# Fitting a minibinder to a four helix bundle

An arginine sits in the middle of this site on a four helix bundle protein, offering a binder both a charged tip to pair with and an aliphatic stem to pack against.

Target: MAYQDLAERLEDFAAEIIKLYAVMPKSYAGQYLAQQLIRSACSSALNYGEALGAGTKKDRINKLRISLKELRESLRNLNIQKKADLINMSDCERLVKENDELIRIVVTLIKNSDGE

Starting minibinder, 67 residues: MSEELRSLLESLIAEDRAELEEAERELAEAEASEDADEDEIQYLRNIISTNSGLISLFQSFIDAADQ

Here is the predicted structure of the unmutated complex.
């Protein structure tokens, strides 16, 4: 996958997470998880963008690992919301699948960068 | 943009700014110290970079909605 295409997928994912807010509950638990989810999705996209502009291999890998950590936290957040019935499956199923795919891609990019 | 989403984004900006300002203070102390831990300095720089980007991003969403 081209690096710029992944940047757009991460941005689209973050945008879709922000749009998902419209169906999240207004309870304390729903709002707390929404805040964390939006932040994690946005942080992942931003750190990936910084990896693209990194001046050294060490910096690139560091930013990719941060992006990966944020993607894993967003997936855990989505799964917690599903298990707690804070959001229904039909509203988030595509985003859970996309989140998992993005994790797999970033893991591969980190492995490829380490092999240099 | 809903009033609720706007309020949430403003809360995220406030939290990110507070963390950014604390990280900036800790970084200044660490860089002034003869005993500075390079891993701690990198950790603080990562916080500053990430939070600065998030503040800008969330503010841009708010600014776009106001137009």

That arginine is the target's R39. Binder D16 and N51 meet its tip, while L12 and L54 pack against it. Further along the site, binder L57, F58 and F61 cover a hydrophobic patch formed by target I18, I38 and C42. Every structure and outcome here is a computed prediction, not a laboratory measurement.

## S49R

S49R ranks lower than the starting design. The serine, on binder helix 2, only grazes target E50 and K63, and the mutant has no reliable pose. A long, positive side chain may sit poorly beside that lysine.

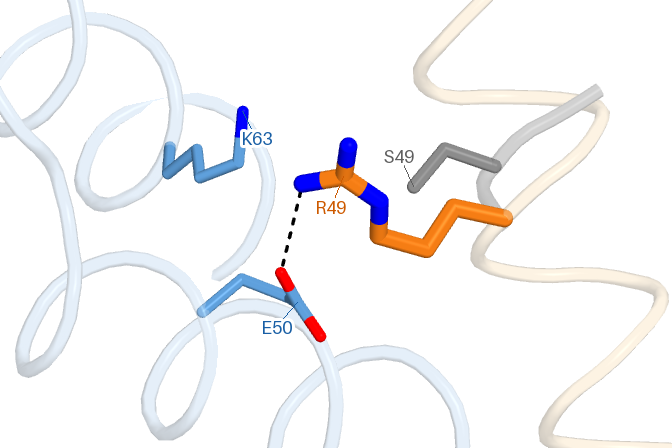
S49R near target E50 and K63, with the old side chain gray, the new one orange and target residues blue. Here and below, any dashes link polar atoms that lie close in one sampled model; the discussion ignores those that don't recur across predictions.

## L12T + L54A

Predicted affinity is far lower with L12T + L54A. L12, on binder helix 1, lies against target Q35 and R39, while L54, on helix 2, spans target R39, C42, S43 and L46. The mutant cannot be placed confidently. Shrinking both leucines probably hollows out the interface, though their shares cannot be separated.

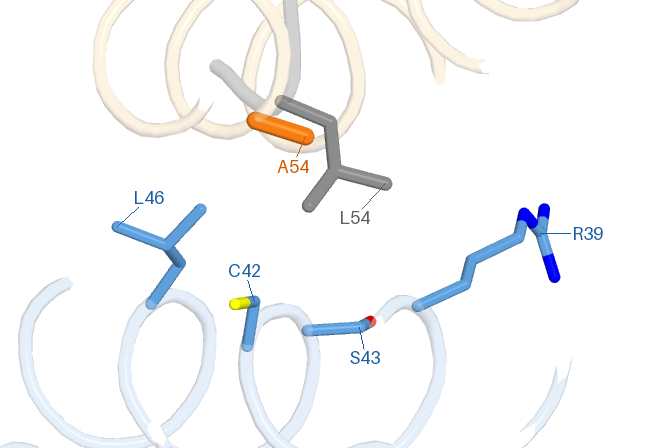
L54A beside target R39, C42, S43 and L46.

## L8I + S11N

L8I + S11N ranks far higher and becomes the current lead. On binder helix 1, position 8 trades target Y21 and A34 for M24 while keeping Q35. N11 hydrogen-bonds to that glutamine, which the shorter serine hardly reached.

Elsewhere, binder E4 and L5 leave target Y21, and E4 settles on M24. Binder Q42 now meets target N62, and binder S49 bonds to target K63. The binder seems to reseat itself, and neither substitution can take sole credit.

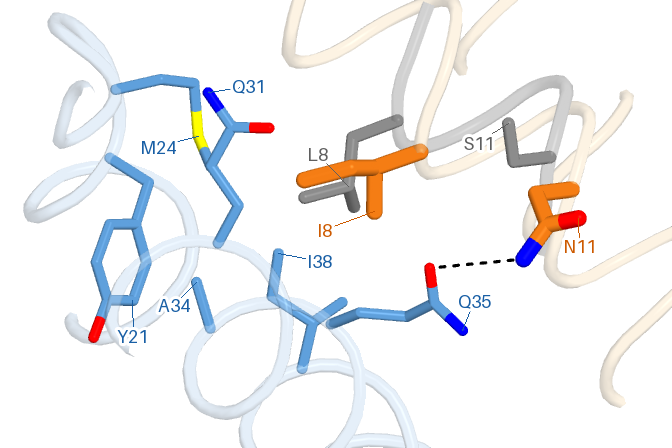
L8I + S11N among target Y21, M24, Q31, A34, Q35 and I38.

## L5K + I8P

L5K + I8P is predicted to destabilize the complex severely. In the current lead both binder residues rest on target M24, and the mutant has no dependable pose. Lysine brings charge to a hydrophobic contact and proline disrupts helical hydrogen bonding, so either could be responsible.

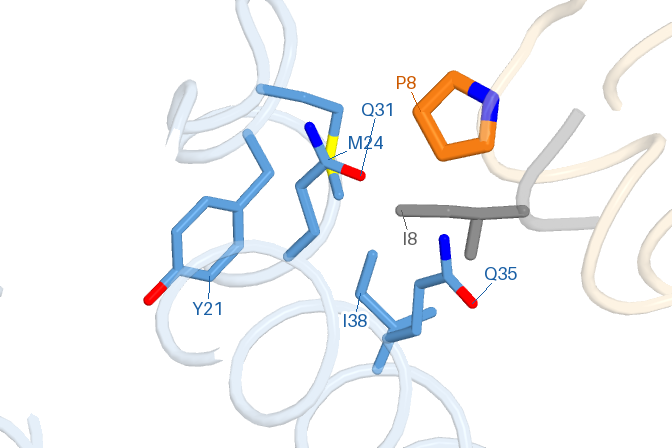
I8P near target Y21, M24, Q31, Q35 and I38.

## L9W + T50N

The L9W + T50N mutant ranks much lower. Locally it looks attractive: binder W9 packs against target I18 and I38, where leucine only brushed I38, and binder N50 keeps threonine's bond to target N47 while adding S43.

But binder N11 loses target Q35, binder E15 switches from Q35 to Q36, and binder L12 comes off target R39 as D16 packs onto it. The new contacts may come at the cost of displacing helix 1.

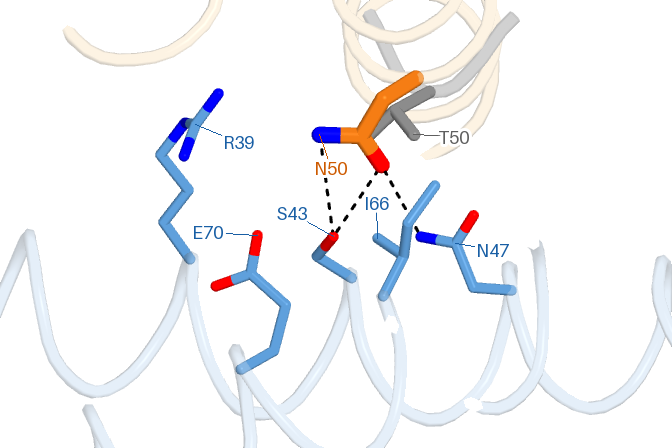
T50N with target R39, S43, N47, I66 and E70.

## S2L + N51Y

With S2L + N51Y, predicted affinity drops sharply. Binder S2 lies in a loop, just skimming target A22 and M24, whereas binder N51 hydrogen-bonds to target R39. No trustworthy pose emerges. A bulky ring beside the arginine is the likelier problem, but it is not tested alone.

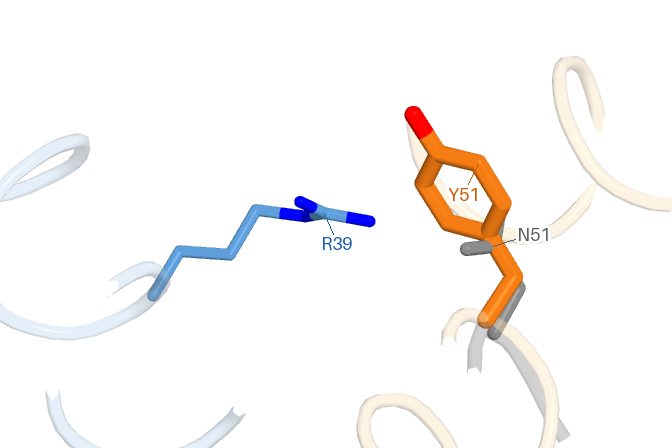
N51Y beside target R39, with the mutant laid onto the earlier design's pose.

## I8F

I8F ranks far below the current lead. The ring reaches target Y21, A34, Q35 and I38 but gives up M24, and binder L5 returns to target I18 and Y21, much as in the starting design.

Binder E15 gains a salt bridge to target R39, but binder E4, N11 and L12 lose their holds on target M24, Q35 and R39, respectively. The larger side chain apparently pushes helix 1 into a less favorable position.

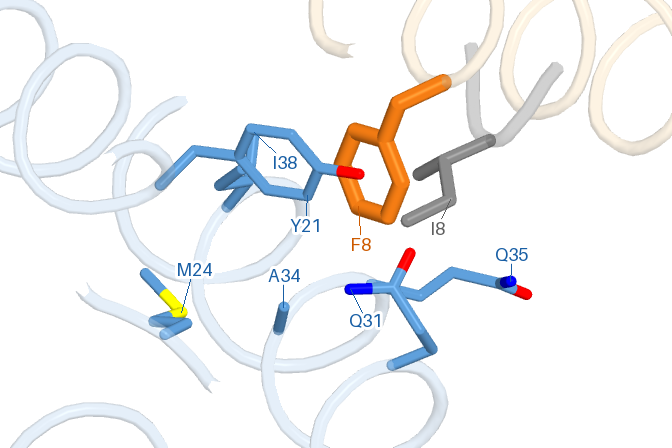
I8F among target Y21, M24, Q31, A34, Q35 and I38.

## I8E

Predicted affinity is also much lower for I8E. Isoleucine's packing against target M24 and Q35 gives way to an uncertain pose, plausibly because a carboxylate is costly to bury there.

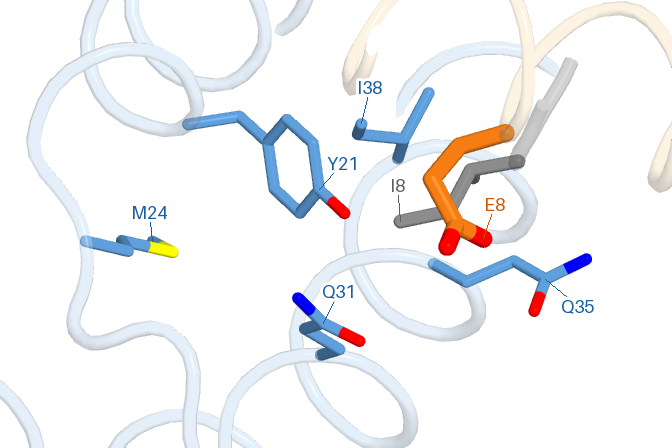
I8E near target Y21, M24, Q31, Q35 and I38.

## E15D

E15D leaves the ranking essentially unchanged and is not kept. On binder helix 1, the shorter aspartate falls short of glutamate's hydrogen bond to target Q35, and binder N11 loses its bond to Q35 too. These bonds appear to contribute little here.

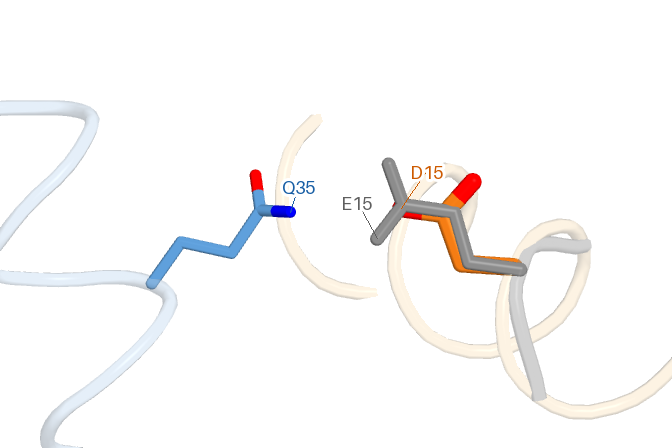
E15D beside target Q35.

## L57A

L57A is predicted to destabilize the complex substantially. The leucine, on binder helix 2, covers target C42 and L46, while alanine makes no lasting contact. Binder Q42 and N46 also lose target N62, suggesting that this hydrophobic contact steadies the whole helix.

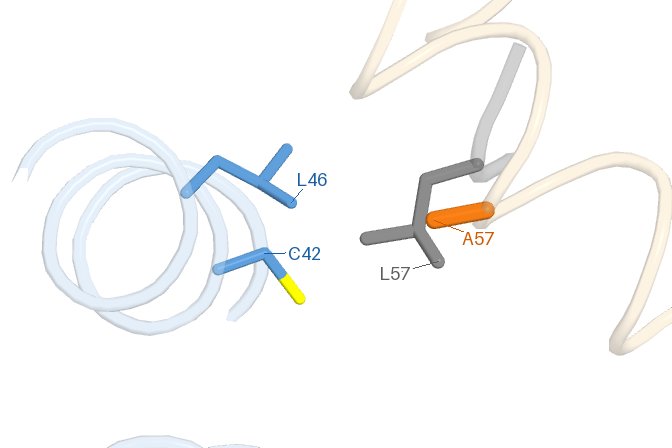
L57A opposite target C42 and L46.

## L57N

L57N likewise ranks far lower. Asparagine is close to leucine in size, but it presents a polar amide to target C42 and L46, and the pose becomes unreliable. Taken with alanine, this suggests the position needs both bulk and hydrophobicity.

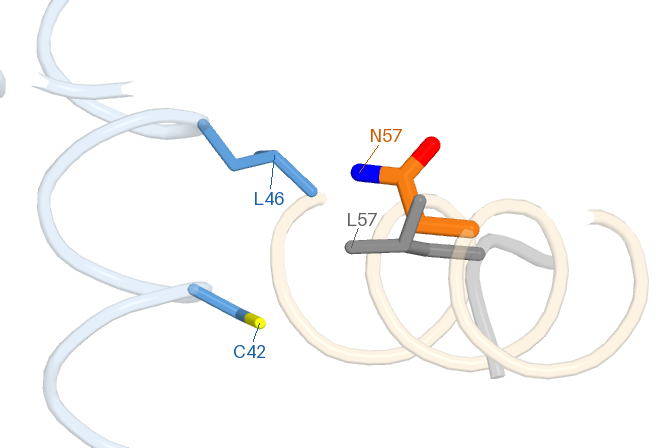
L57N opposite target C42 and L46.

## T50H

For T50H, predicted affinity falls steeply. The threonine on binder helix 2 hydrogen-bonds to target N47, and the histidine mutant finds no convincing pose. The ring may be too large for a spot that suits a compact polar group.

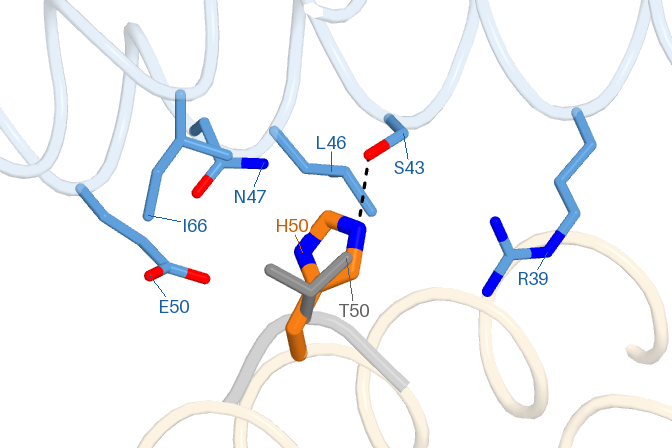
T50H among target R39, S43, L46, N47, E50 and I66.

## I8V + N51E

I8V + N51E ranks much lower. The immediate contacts do not explain it: binder V8 still touches target M24 and Q35, and binder E51 turns the hydrogen bond with target R39 into a salt bridge. Binder S2 even gains a bond to the backbone of target A22.

The losses lie along helix 2, where binder Q42 and N46 leave target N62, and N46 replaces S49 as the partner of target K63. Either substitution could be behind that shift.

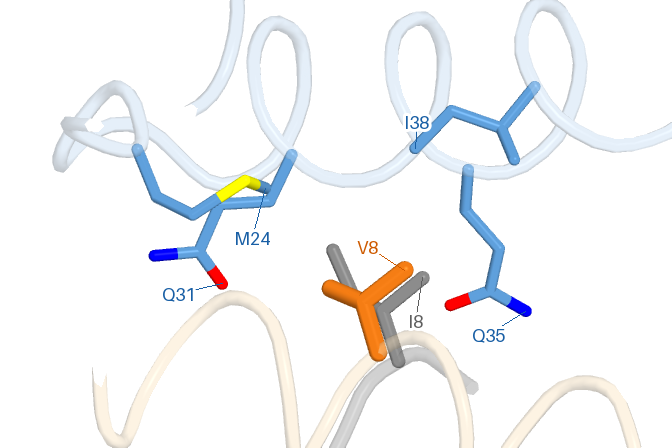
I8V near target M24, Q31, Q35 and I38.

## L5V

L5V is predicted to destabilize the complex strongly. Leucine rests on target M24, whereas valine only skirts Y21, A22 and M24. The contacts from binder E15 to target Q35 and from binder Q42 to target N62 also disappear. Valine's shorter reach and lower helix propensity may both contribute.

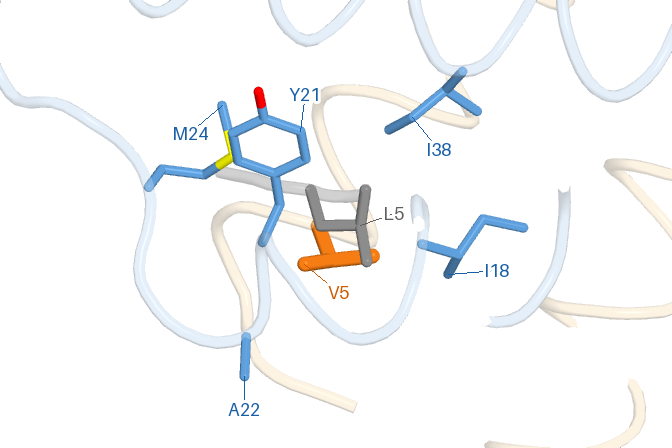
L5V near target I18, Y21, A22, M24 and I38.

## Y43R

Y43R ranks higher and becomes the current lead, joining L8I + S11N. Neither side chain at this position on binder helix 2 holds a steady contact with the target, so contacts do not explain the gain. Arginine might favor the helix or temper the binder's considerable negative charge.

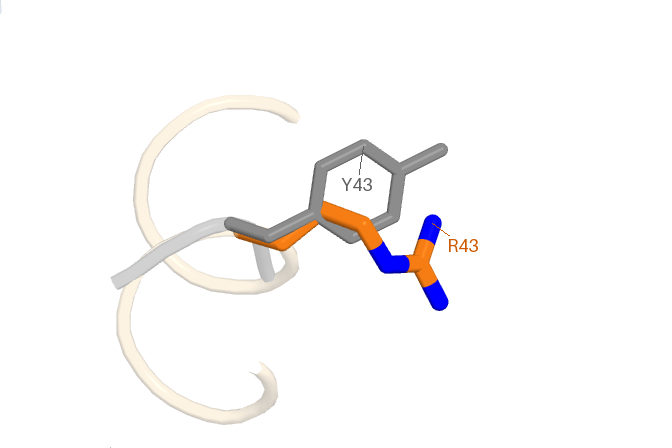
Y43R, with no target residue close enough to draw.

## E15D again

On the new current lead, E15D makes no appreciable difference to predicted affinity, and glutamate stays. Aspartate again barely reaches target Q35, reinforcing the idea that this hydrogen bond is dispensable.

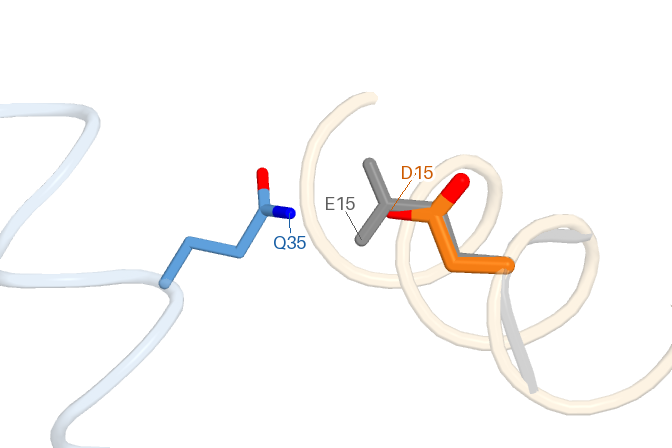
E15D next to target Q35.

## I8F again

I8F ranks far lower in this background too. The ring once more exchanges target M24 for Y21, A34 and I38, and binder L5 moves onto target I18 and Y21. Binder E4 leaves target M24 for a salt bridge with K26, while binder L12 loses target R39 and binder N46 loses target N62. The recurrence supports a displaced helix 1 as the cause.

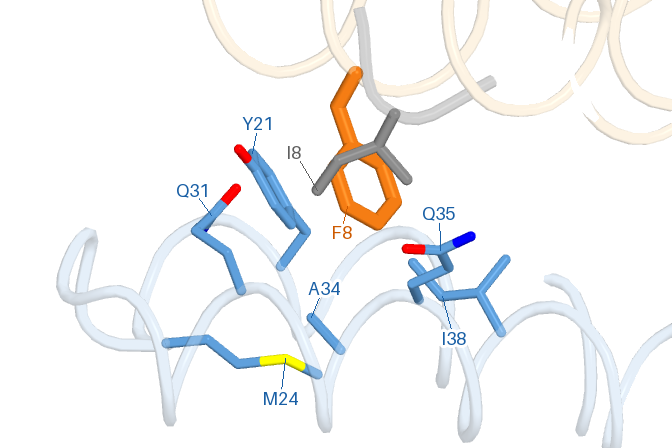
I8F surrounded by target Y21, M24, Q31, A34, Q35 and I38.

## A18E

A18E ranks about level with the current lead and is not carried forward. Neither alanine nor glutamate at this position on binder helix 1 engages the target consistently, which fits the neutral result.

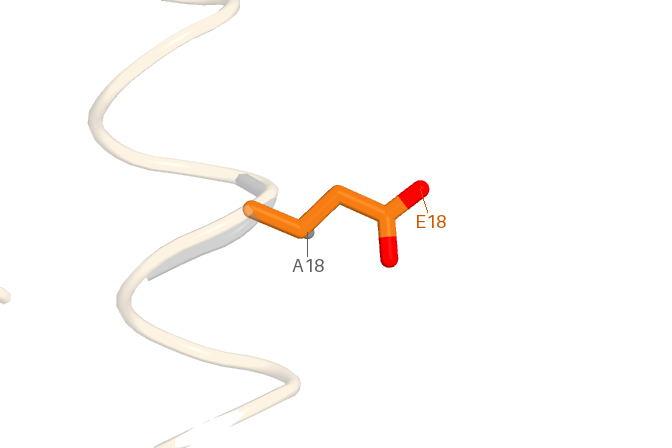
A18E, with no target residue near enough to show.

## What the target wants from a binder

The best design carries L8I + S11N + Y43R. It ranks far above the start and has a confidently predicted interface.

Final sequence: MSEELRSILENLIAEDRAELEEAERELAEAEASEDADEDEIQRLRNIISTNSGLISLFQSFIDAADQ

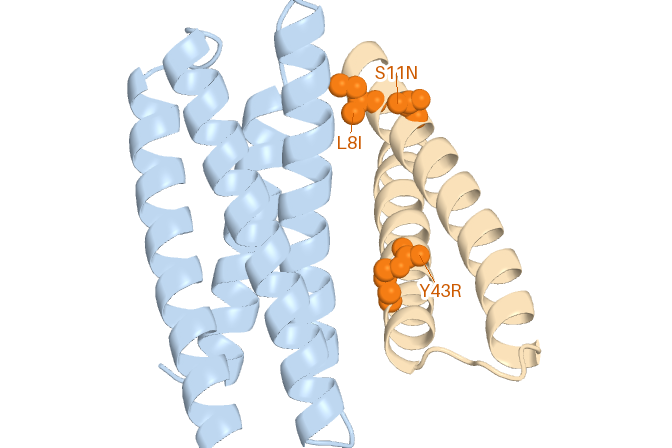
The final complex, with the target pale blue, the binder pale orange and side chains that differ from the start as orange spheres.

The predictions favor a hydrophobic core on binder helix 2, with L54 and L57 over target C42 and L46. Position 57 has the clearest evidence, tolerating neither alanine nor asparagine. Binder F58 and F61 extend the core to target I38 and I18, though neither is varied.

On helix 1, they favor medium aliphatic side chains: leucine at 5, isoleucine at 8 against target M24 and Q35, and leucine at 12 against target Q35 and R39. Binder N11 bonds to Q35, but its benefit is seen only together with I8.

Target R39 is met by the acidic binder residues D16 and E19 and the neutral N51. Further along, compact polar groups fit well, with binder N46, S49 and T50 bonding to target N62, K63 and N47, respectively. Off the interface, arginine is favored over tyrosine at binder position 43, while positions 15 and 18 accept the acidic replacements tried.

The predictions argue against an aromatic ring or negative charge at binder position 8, shortening 5 or 57, and bulky residues at 49 or 50. They also caution against chasing an extra contact or salt bridge when it unseats the rest of the interface.